# Side-chain replacements in a minibinder against Rcas_2007

The target was Rcas_2007, a UPF0102 family protein from Roseiflexus castenholzii.

Target sequence: MTGRRTRLGDWGETMAARFLARRGYEVLARKWRCAAGEIDIVARHDGDLVFVEVRTRRGRDPGMAAESITNAKRARLMALADAFLAAHDLPSNTPWRIDVVAISVGLRAQEVSIEHIPYAVEEA

Starting sequence of the 64-residue minibinder: MKTREEIAEELKEKLEEAVEKASGDDFYALREAYYFLMNSSDNEKFFKEAAKEAEEALEEFYSK

In silico complex, binder last:
């Protein structure tokens, strides 16, 4: 058995965290878990708590960043937000949002693209 | 004494060559170094960090 290999999704999460940090986001947690589920990245930016879903694909996938977040996932993210606030002693009225970071990786060195979609969840 | 632009160009060329040879986890580490090197030209702190990471990734790749 050779050593452990980094999965595409784990690499994408690291890329997203570094990308956000360079844009002034304070990364608070990665792979944060509670009874309600798991979120890839939790960050703070301009007073908002930002829950980040990371999407990573090999090759081009121009629709990936635009894929919607289901009502069931939205409800779970609301529960995650409440749990995160309580676990970190943050005010219950702390504003929060959901962002998407979409990463595409091709074969050549320059074929990495990162697209950040702030406010990826809209009210129905 | 090398300029920032000369260091960046040298590392860019080495990373591109290494990515063509790499597979598995080495492929992703080298691409990460390339991305952040190429996206740090306006910030000296970010450039220094990216250049160091590129040198480390290249050293590790070629040490095996």
């Amino acid at each position: 058995m050779t050593g452990r290999r980094t999965r595409l999704g784990d690499w994408g999460e690291t890329m997203a965290a570094r990308f956000l940090a360079r844009r002034g986001y304070e990364v608070l947690a990665r792979k944060w878990r509670c009874a309600a589920g798991e979120i890839d990245i939790v960050a703070r930016h301009d007073g908002d708590l930002v829950f980040v879903e990371v999407r990573t694909r090999r090759g081009r996938d121009p629709g990936m960043a635009a894929e919607s977040i289901t009502n069931a996932k939205r409800a779970r993210l609301m529960a995650l937000a409440d749990a995160f606030l309580a676990a970190h002693d943050l005010p219950s009225n702390t504003p929060w949002r959901i962002d998407v970071v979409a990463i595409s990786v091709g074969l050549r060195a320059q074929e990495v693209s990162i697209e950040h979609i702030p406010y990826a969840v809209e009210e129905a | 004494m090398k300029t920032r632009e000369e260091i960046a160009e040298e590392l860019k060329e080495k990373l591109e060559e290494a990515v063509e040879k790499a597979s598995g986890d080495d492929f992703y580490a080298l691409r990460e170094a390339y991305y952040f090197l190429m996206n740090s030209s306006d910030n000296e702190k970010f450039f220094k960090e990216a250049a160091k990471e590129a040198e480390e990734a290249l050293e590790e790749f070629y040490s095996k």

The target site combined a helical surface, where L8, W11, M15 and F19 lay among arginines R7, R18 and R22, with a strand-and-loop region spanning V105 to I114. The binder met it mainly through helix 2, flanked by helices 1 and 3. All structures and binding effects were predicted by computation, and none was measured. Each trial was compared with its parent, the best design up to that point.

## Trial 1: V19I/Y28E

V19I/Y28E was predicted to bind far worse. In the parent, V19 of helix 1 touched target A109, while Y28 of helix 2 lay against target L8 and W11 and hydrogen-bonded to R58. Glutamate would substitute charge for that aromatic surface, but the variant could not be placed reliably, leaving its contacts unknown.

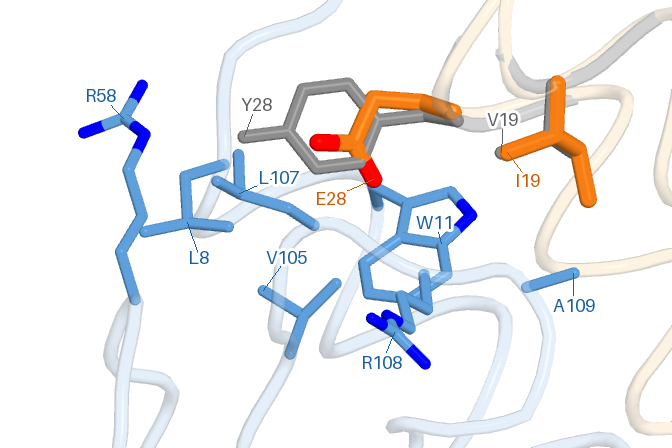
V19I/Y28E overlaid on the parent's pose near target L8, W11 and A109, with old side chains gray, new ones orange and target residues blue. These views use one predicted model apiece and draw its polar contacts as dashes; only those that persist from model to model count as bonds in the text.

## Trial 2: R31Y/F36Q

The R31Y/F36Q pair was predicted to be very harmful, and gave no dependable binding geometry. Both sites were on helix 2: R31 had hydrogen-bonded to the target backbone at G106, R108 and A109, and F36 had covered target M15, R18, F19 and R22. Tyrosine probably could not reproduce that network, nor glutamine that hydrophobic cover.

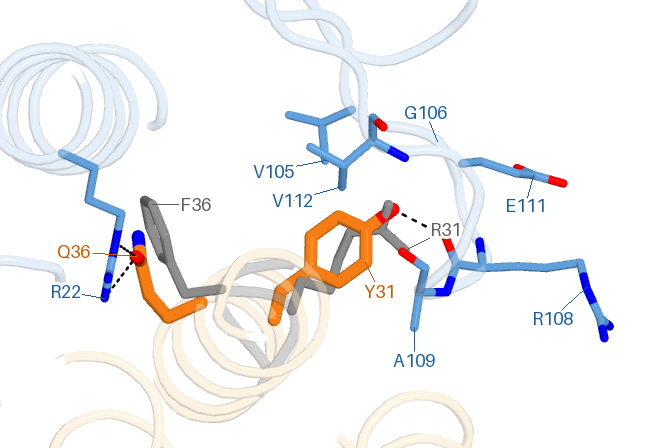
R31Y/F36Q with target R22, G106, R108 and A109.

## Trial 3: Y28A/E32Y

With Y28A/E32Y, the design was predicted to bind much worse. Binder E32, on helix 2, had formed a hydrogen bond with target W11 and a salt bridge with R18. The replacements removed both its charge and the neighbouring Y28 ring, and either loss could explain why no credible complex emerged.

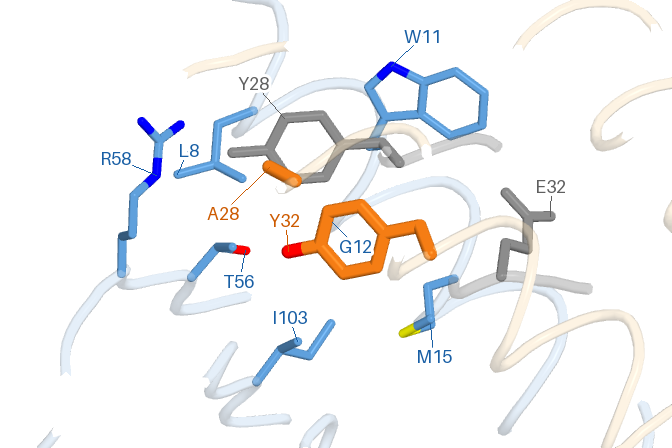
Y28A/E32Y among target L8, W11, M15 and R58.

## Trial 4: Y28R/F46Y

Y28R/F46Y was predicted to bind far worse, with its placement unresolved. Arginine at binder position 28 may have been repelled by target R58, the tyrosine's former partner. The replacement of F46, which had rested on target R22 from helix 3, added only a hydroxyl, but its effect could not be separated here.

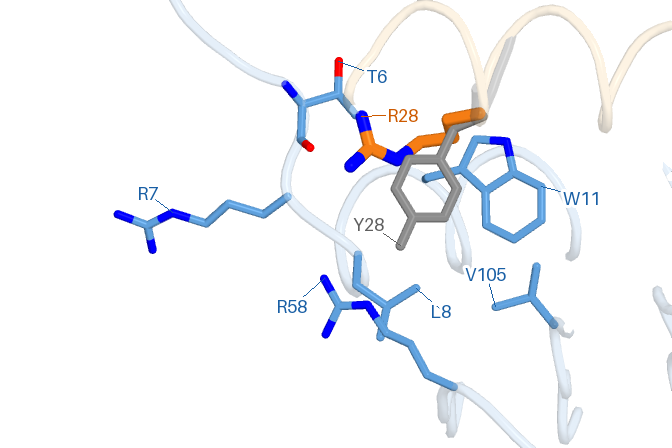
Y28R superimposed on the parent's pose beside target R7, W11 and R58.

## Trial 5: Y28I/F46D

Combining Y28I and F46D was predicted to be severely harmful. Isoleucine, although hydrophobic, lacks the flat ring that had met target L8 and W11, and aspartate offers target R22 a charge but little packing surface. Without a trustworthy pose, these explanations remained tentative.

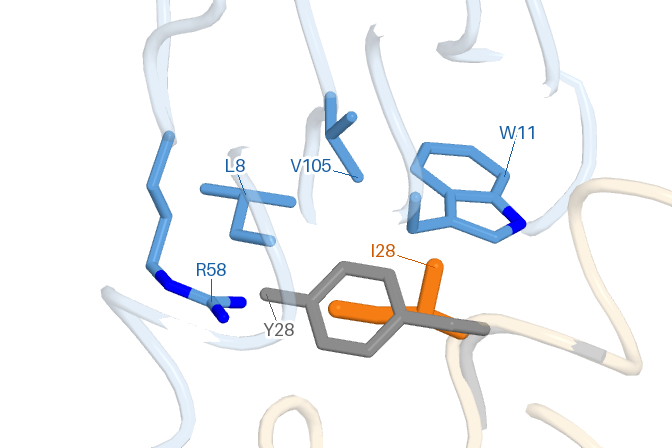
Y28I near target L8, W11, R58 and V105.

## Trial 6: R31Y/Y35V

The R31Y/Y35V variant was predicted to bind much worse and could not be positioned with confidence. Y35, on binder helix 2, had reached a hydrophobic patch formed by target M15, V112 and I114. Valine may have been too short to fill it, while the arginine that held the target loop was also gone.

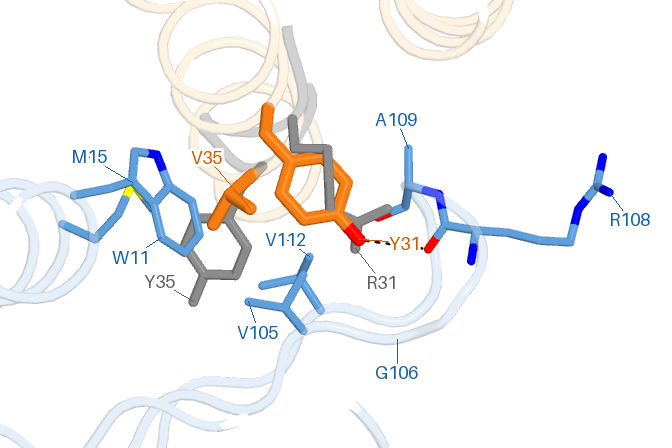
R31Y/Y35V with target M15, G106, A109 and V112.

## Trial 7: F27R/F46L

F27R/F46L was predicted to be harmless but no improvement, so the parent was kept. On binder helix 2, R27 only grazed target L107, much as phenylalanine had. Binder L46 still leaned on target R22, without the earlier backbone hydrogen bond, and new contacts appeared elsewhere with target R7, L8 and R108. A ring at position 46 thus seemed dispensable.

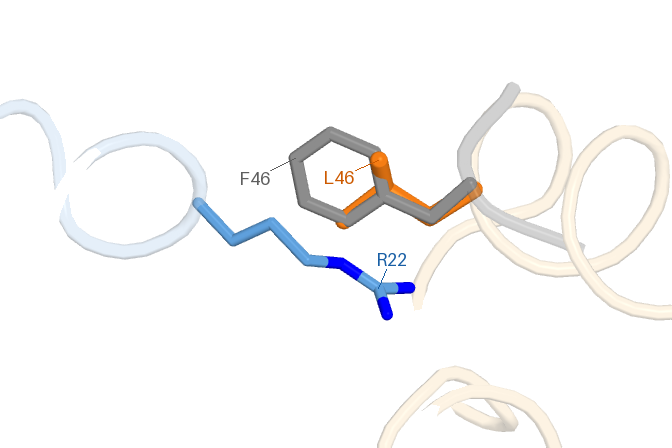
F46L beside target R22.

## Trial 8: V19R/A50V

V19R/A50V was predicted to be very harmful. A long cation replaced the valine beside target A109, possibly crowding the loop or repelling target R108. A50, on binder helix 3, had only brushed target R22, and the modelled complex was too uncertain to show whether valine fitted there.

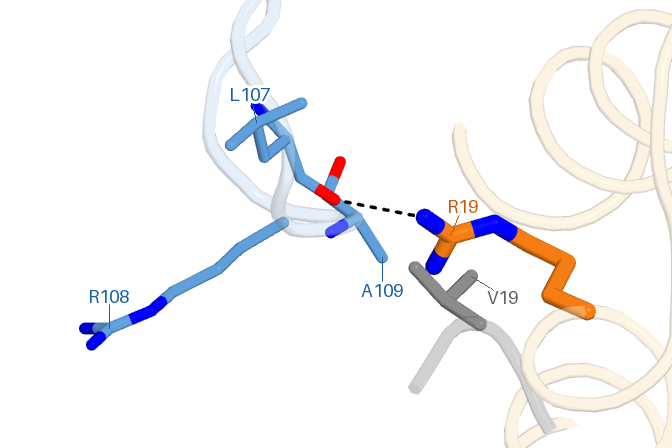
V19R next to target L107, R108 and A109.

## Trial 9: R31M/E32R

After R31M/E32R, the design was predicted to bind far worse, with no reliable pose. A methionine side chain cannot donate the hydrogen bonds that binder R31 had given the target loop. The charge reversal at position 32 probably also turned attraction to target R18 into repulsion.

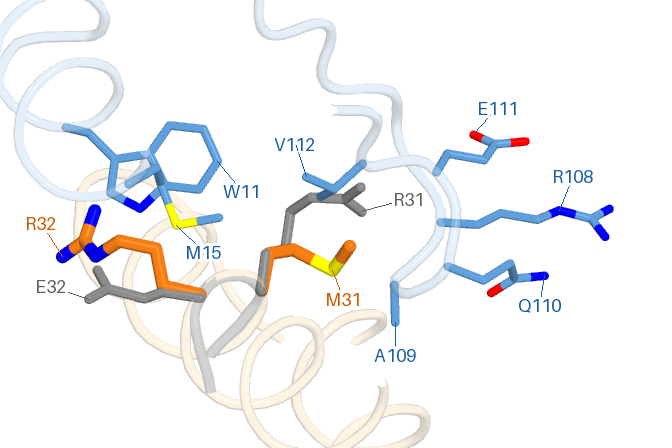
R31M/E32R laid onto the parent's pose near target W11, M15, R108 and A109.

## Trial 10: Y35W/F46Q

Y35W/F46Q was predicted to bind worse. Binder W35 kept the tyrosine's contacts with target M15, V112 and I114 and added F19. Q46 still lay against target R22, but the backbone hydrogen bonds from binder positions 36 and 46 to that arginine disappeared. Those losses may have outweighed the added packing.

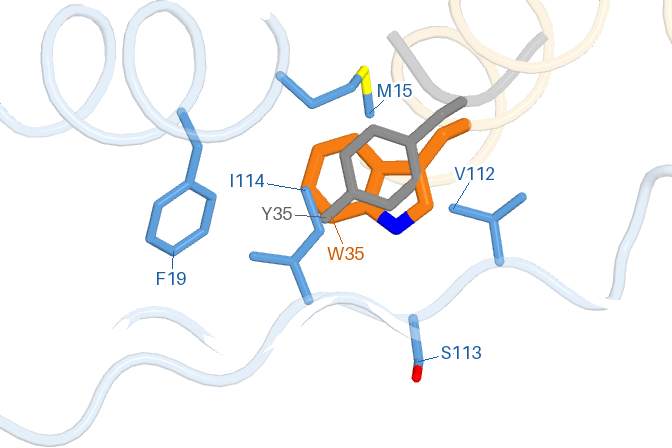
Y35W against target M15, F19, V112 and I114.

## Trial 11: D25G/F46Y

The D25G/F46Y variant was predicted to bind about as well as the parent and was not adopted. Glycine on helix 2 gave up the aspartate's contacts with target R5 and T6, while Y46 maintained packing against target R22. This tolerance suggested that Y28R had been the main liability in trial 4.

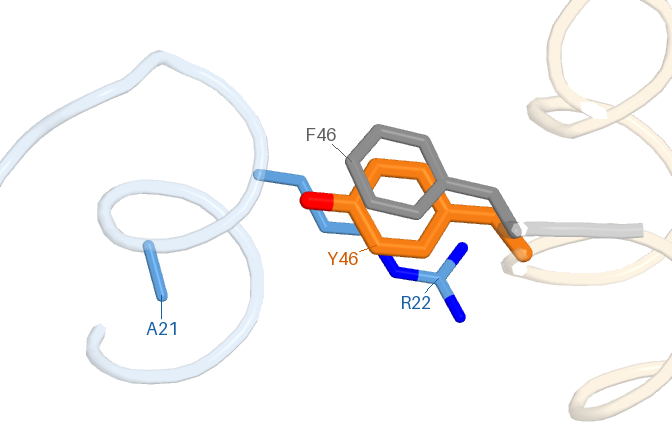
F46Y alongside target A21 and R22.

## Trial 12: Y35I/A50G

Y35I/A50G was predicted to be severely harmful, leaving the binding geometry uncertain. Isoleucine has less reach than the tyrosine that had spanned target M15, V112 and I114. Glycine removed little contact with target R22, but its flexibility could have destabilized binder helix 3.

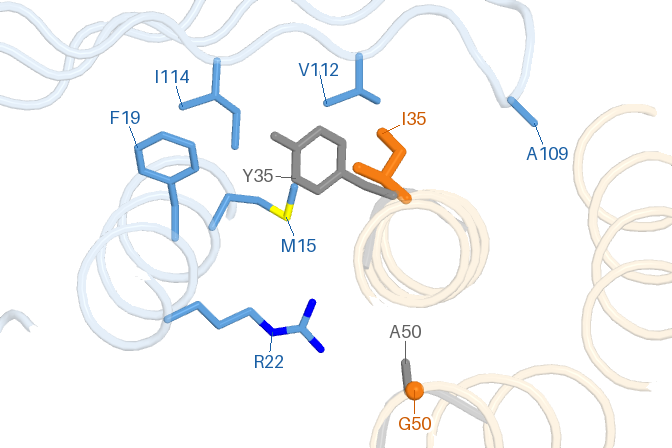
Y35I/A50G overlaid on the parent's pose with target M15, R22, V112 and I114.

## Trial 13: R31K/A50D

R31K/A50D was predicted to bind better and became the parent. Binder K31 hydrogen-bonded to the target backbone at G106, R108 and E111, the last in place of A109. Where alanine had scarcely reached, D50 formed salt bridges with target R18 and R22. Binder E49 also paired with target R22, and E16 of helix 1 met target A109, although binder E32 and F36 lost hydrogen bonds. Better charge complementarity was a plausible cause, but neither replacement was tested alone.

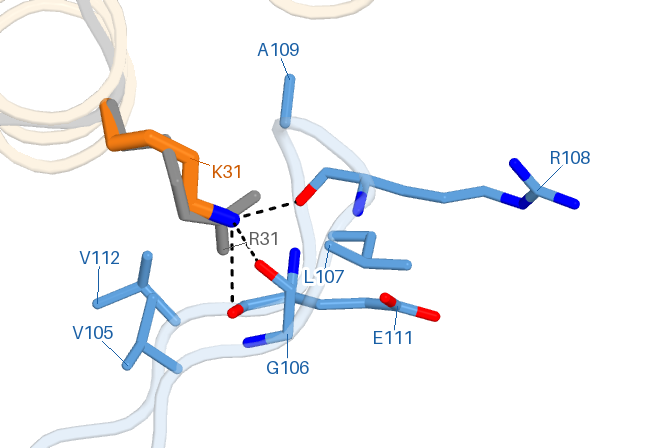
R31K facing target G106, R108, A109 and E111.

## Trial 14: Y35I/F46T

Against the new parent, Y35I/F46T was predicted to bind far worse. Binder I35 touched the same target residues as tyrosine had, whereas T46 nearly lost contact with target R22. The contacts alone did not explain so large a decline, though isoleucine may have filled the hydrophobic patch less completely.

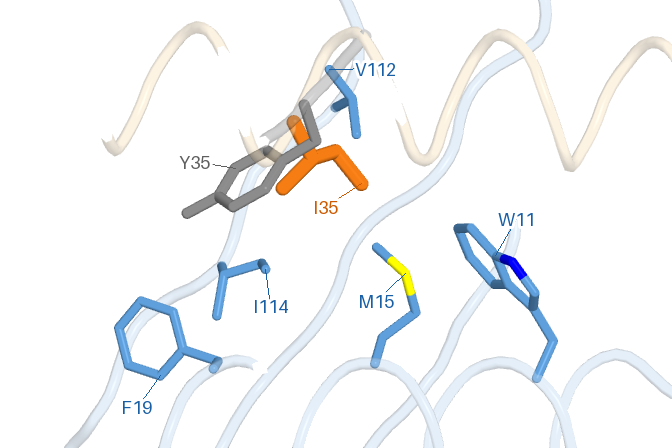
Y35I amid target M15, F19, V112 and I114.

## Trial 15: E16M/K31R

The E16M/K31R pair was predicted to be very harmful. Binder M16 lost the glutamate's contact with target A109 and only skimmed Q110. The restored R31 recovered its original hydrogen bonds to the target loop, but the salt bridge between binder E53 and target R18 was lost. Since arginine remained well engaged, the cause was unclear.

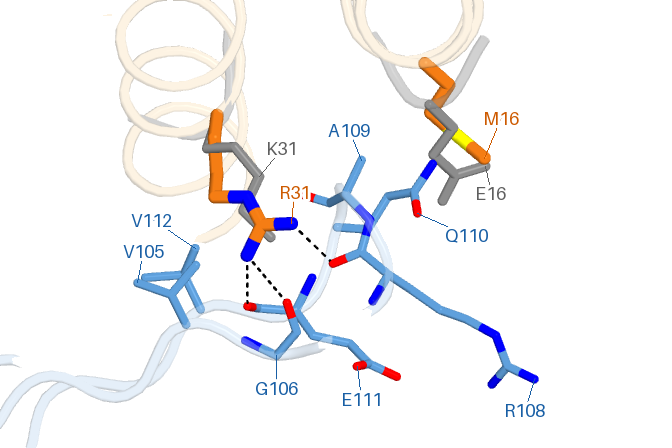
E16M/K31R with target G106, R108, A109 and Q110.

## Trial 16: F27W/F46Q

F27W/F46Q was predicted to be helpful, and both replacements were carried forward. In the parent, F27 had rested on target L107, and the larger indole now reached V105 as well. Q46 preserved contact with target R22. Binder E32 regained packing against target R18, while the salt bridges from binder E49 to target R22 and from binder D50 to target R18 disappeared. Broader hydrophobic coverage may have driven the gain, although tryptophan's share was not isolated.

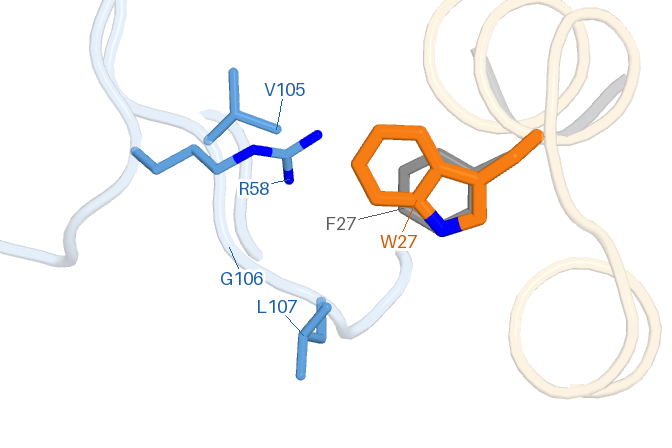
F27W beside target V105, G106 and L107.

## Trial 17: Y28E/Y35I

With Y28E/Y35I, the design was predicted to bind much worse and had no convincing placement. The parent's Y28 had lain against target R7, L8 and W11, and its Y35 against M15, V112 and I114. Removing both rings probably stripped away much of the central packing.

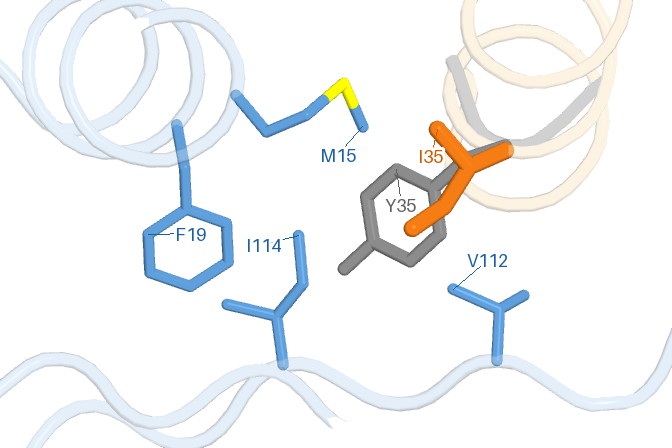
Y35I near target M15, F19, V112 and I114.

## Trial 18: V19M/E32R

V19M/E32R was predicted to be severely harmful. Methionine lengthened the side chain facing target A109, and arginine removed an acidic partner of target R18. The new contacts could not be established, but charge repulsion would fit both this result and trial 9.

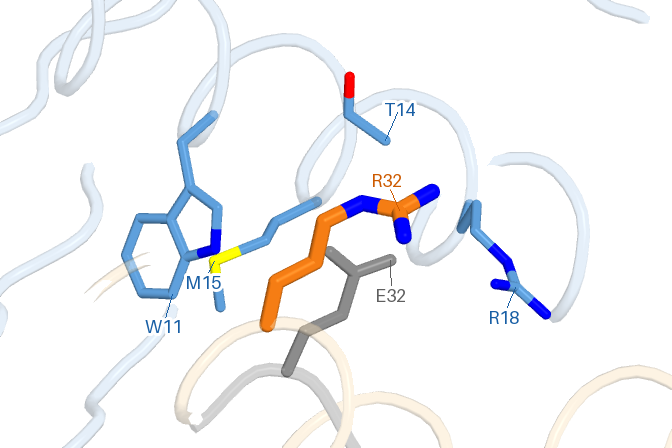
E32R with target W11, T14, M15 and R18.

## Trial 19: W27L/K31F

The W27L/K31F variant was predicted to bind far worse. Binder L27 lost the indole's hold on target V105 and L107 and merely grazed R58. Binder F31 settled against target W11, V105, A109 and V112 but could not make lysine's hydrogen bonds to the loop. The new packing apparently failed to compensate for these losses.

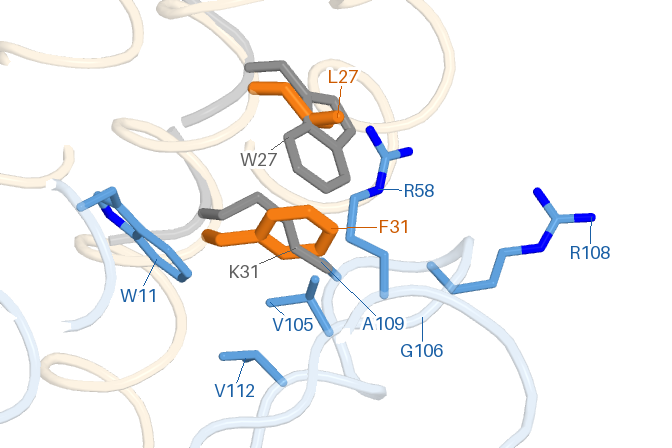
W27L/K31F among target W11, R58, V105, A109 and V112.

## The final design: F27W/R31K/F46Q/A50D

The best design came from trial 16 and was predicted to bind far better than the start, with a confidently modelled interface.

Final sequence: MKTREEIAEELKEKLEEAVEKASGDDWYALKEAYYFLMNSSDNEKQFKEDAKEAEEALEEFYSK

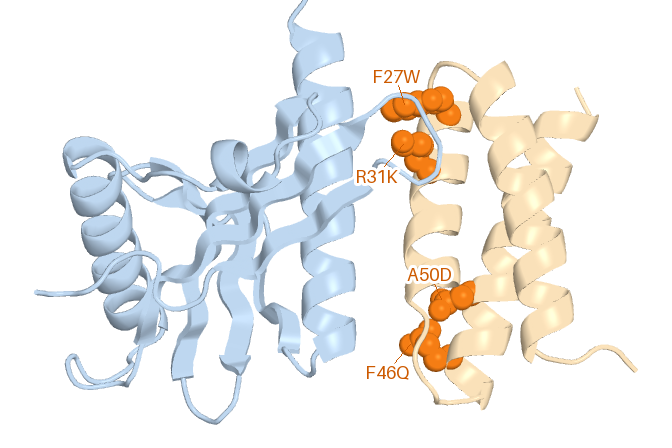
The final complex, with the target pale blue, the binder pale orange and the F27W/R31K/F46Q/A50D side chains as orange spheres.

Because replacements came in pairs, preferences at single positions remained inferences. The predictions favored an aromatic face on binder helix 2: W27 against target V105 and L107, Y28 against L8 and W11, Y35 against M15, V112 and I114, and F36 against M15 and F19. Binder position 31 was best served by a cationic hydrogen-bond donor to the target loop's backbone, lysine in the best design. Acidic side chains at binder positions 32, 50 and 53 complemented target R18 and R22.

Binder positions 25 and 46 appeared more permissive, with leucine, tyrosine and glutamine each accommodated at 46 in some context, while every variant that enlarged binder V19 fared poorly. Above all, the predictions favored avoiding non-aromatic residues at binder positions 28, 35 and 36, methionine or aromatic residues at 31, and a positive charge at 32.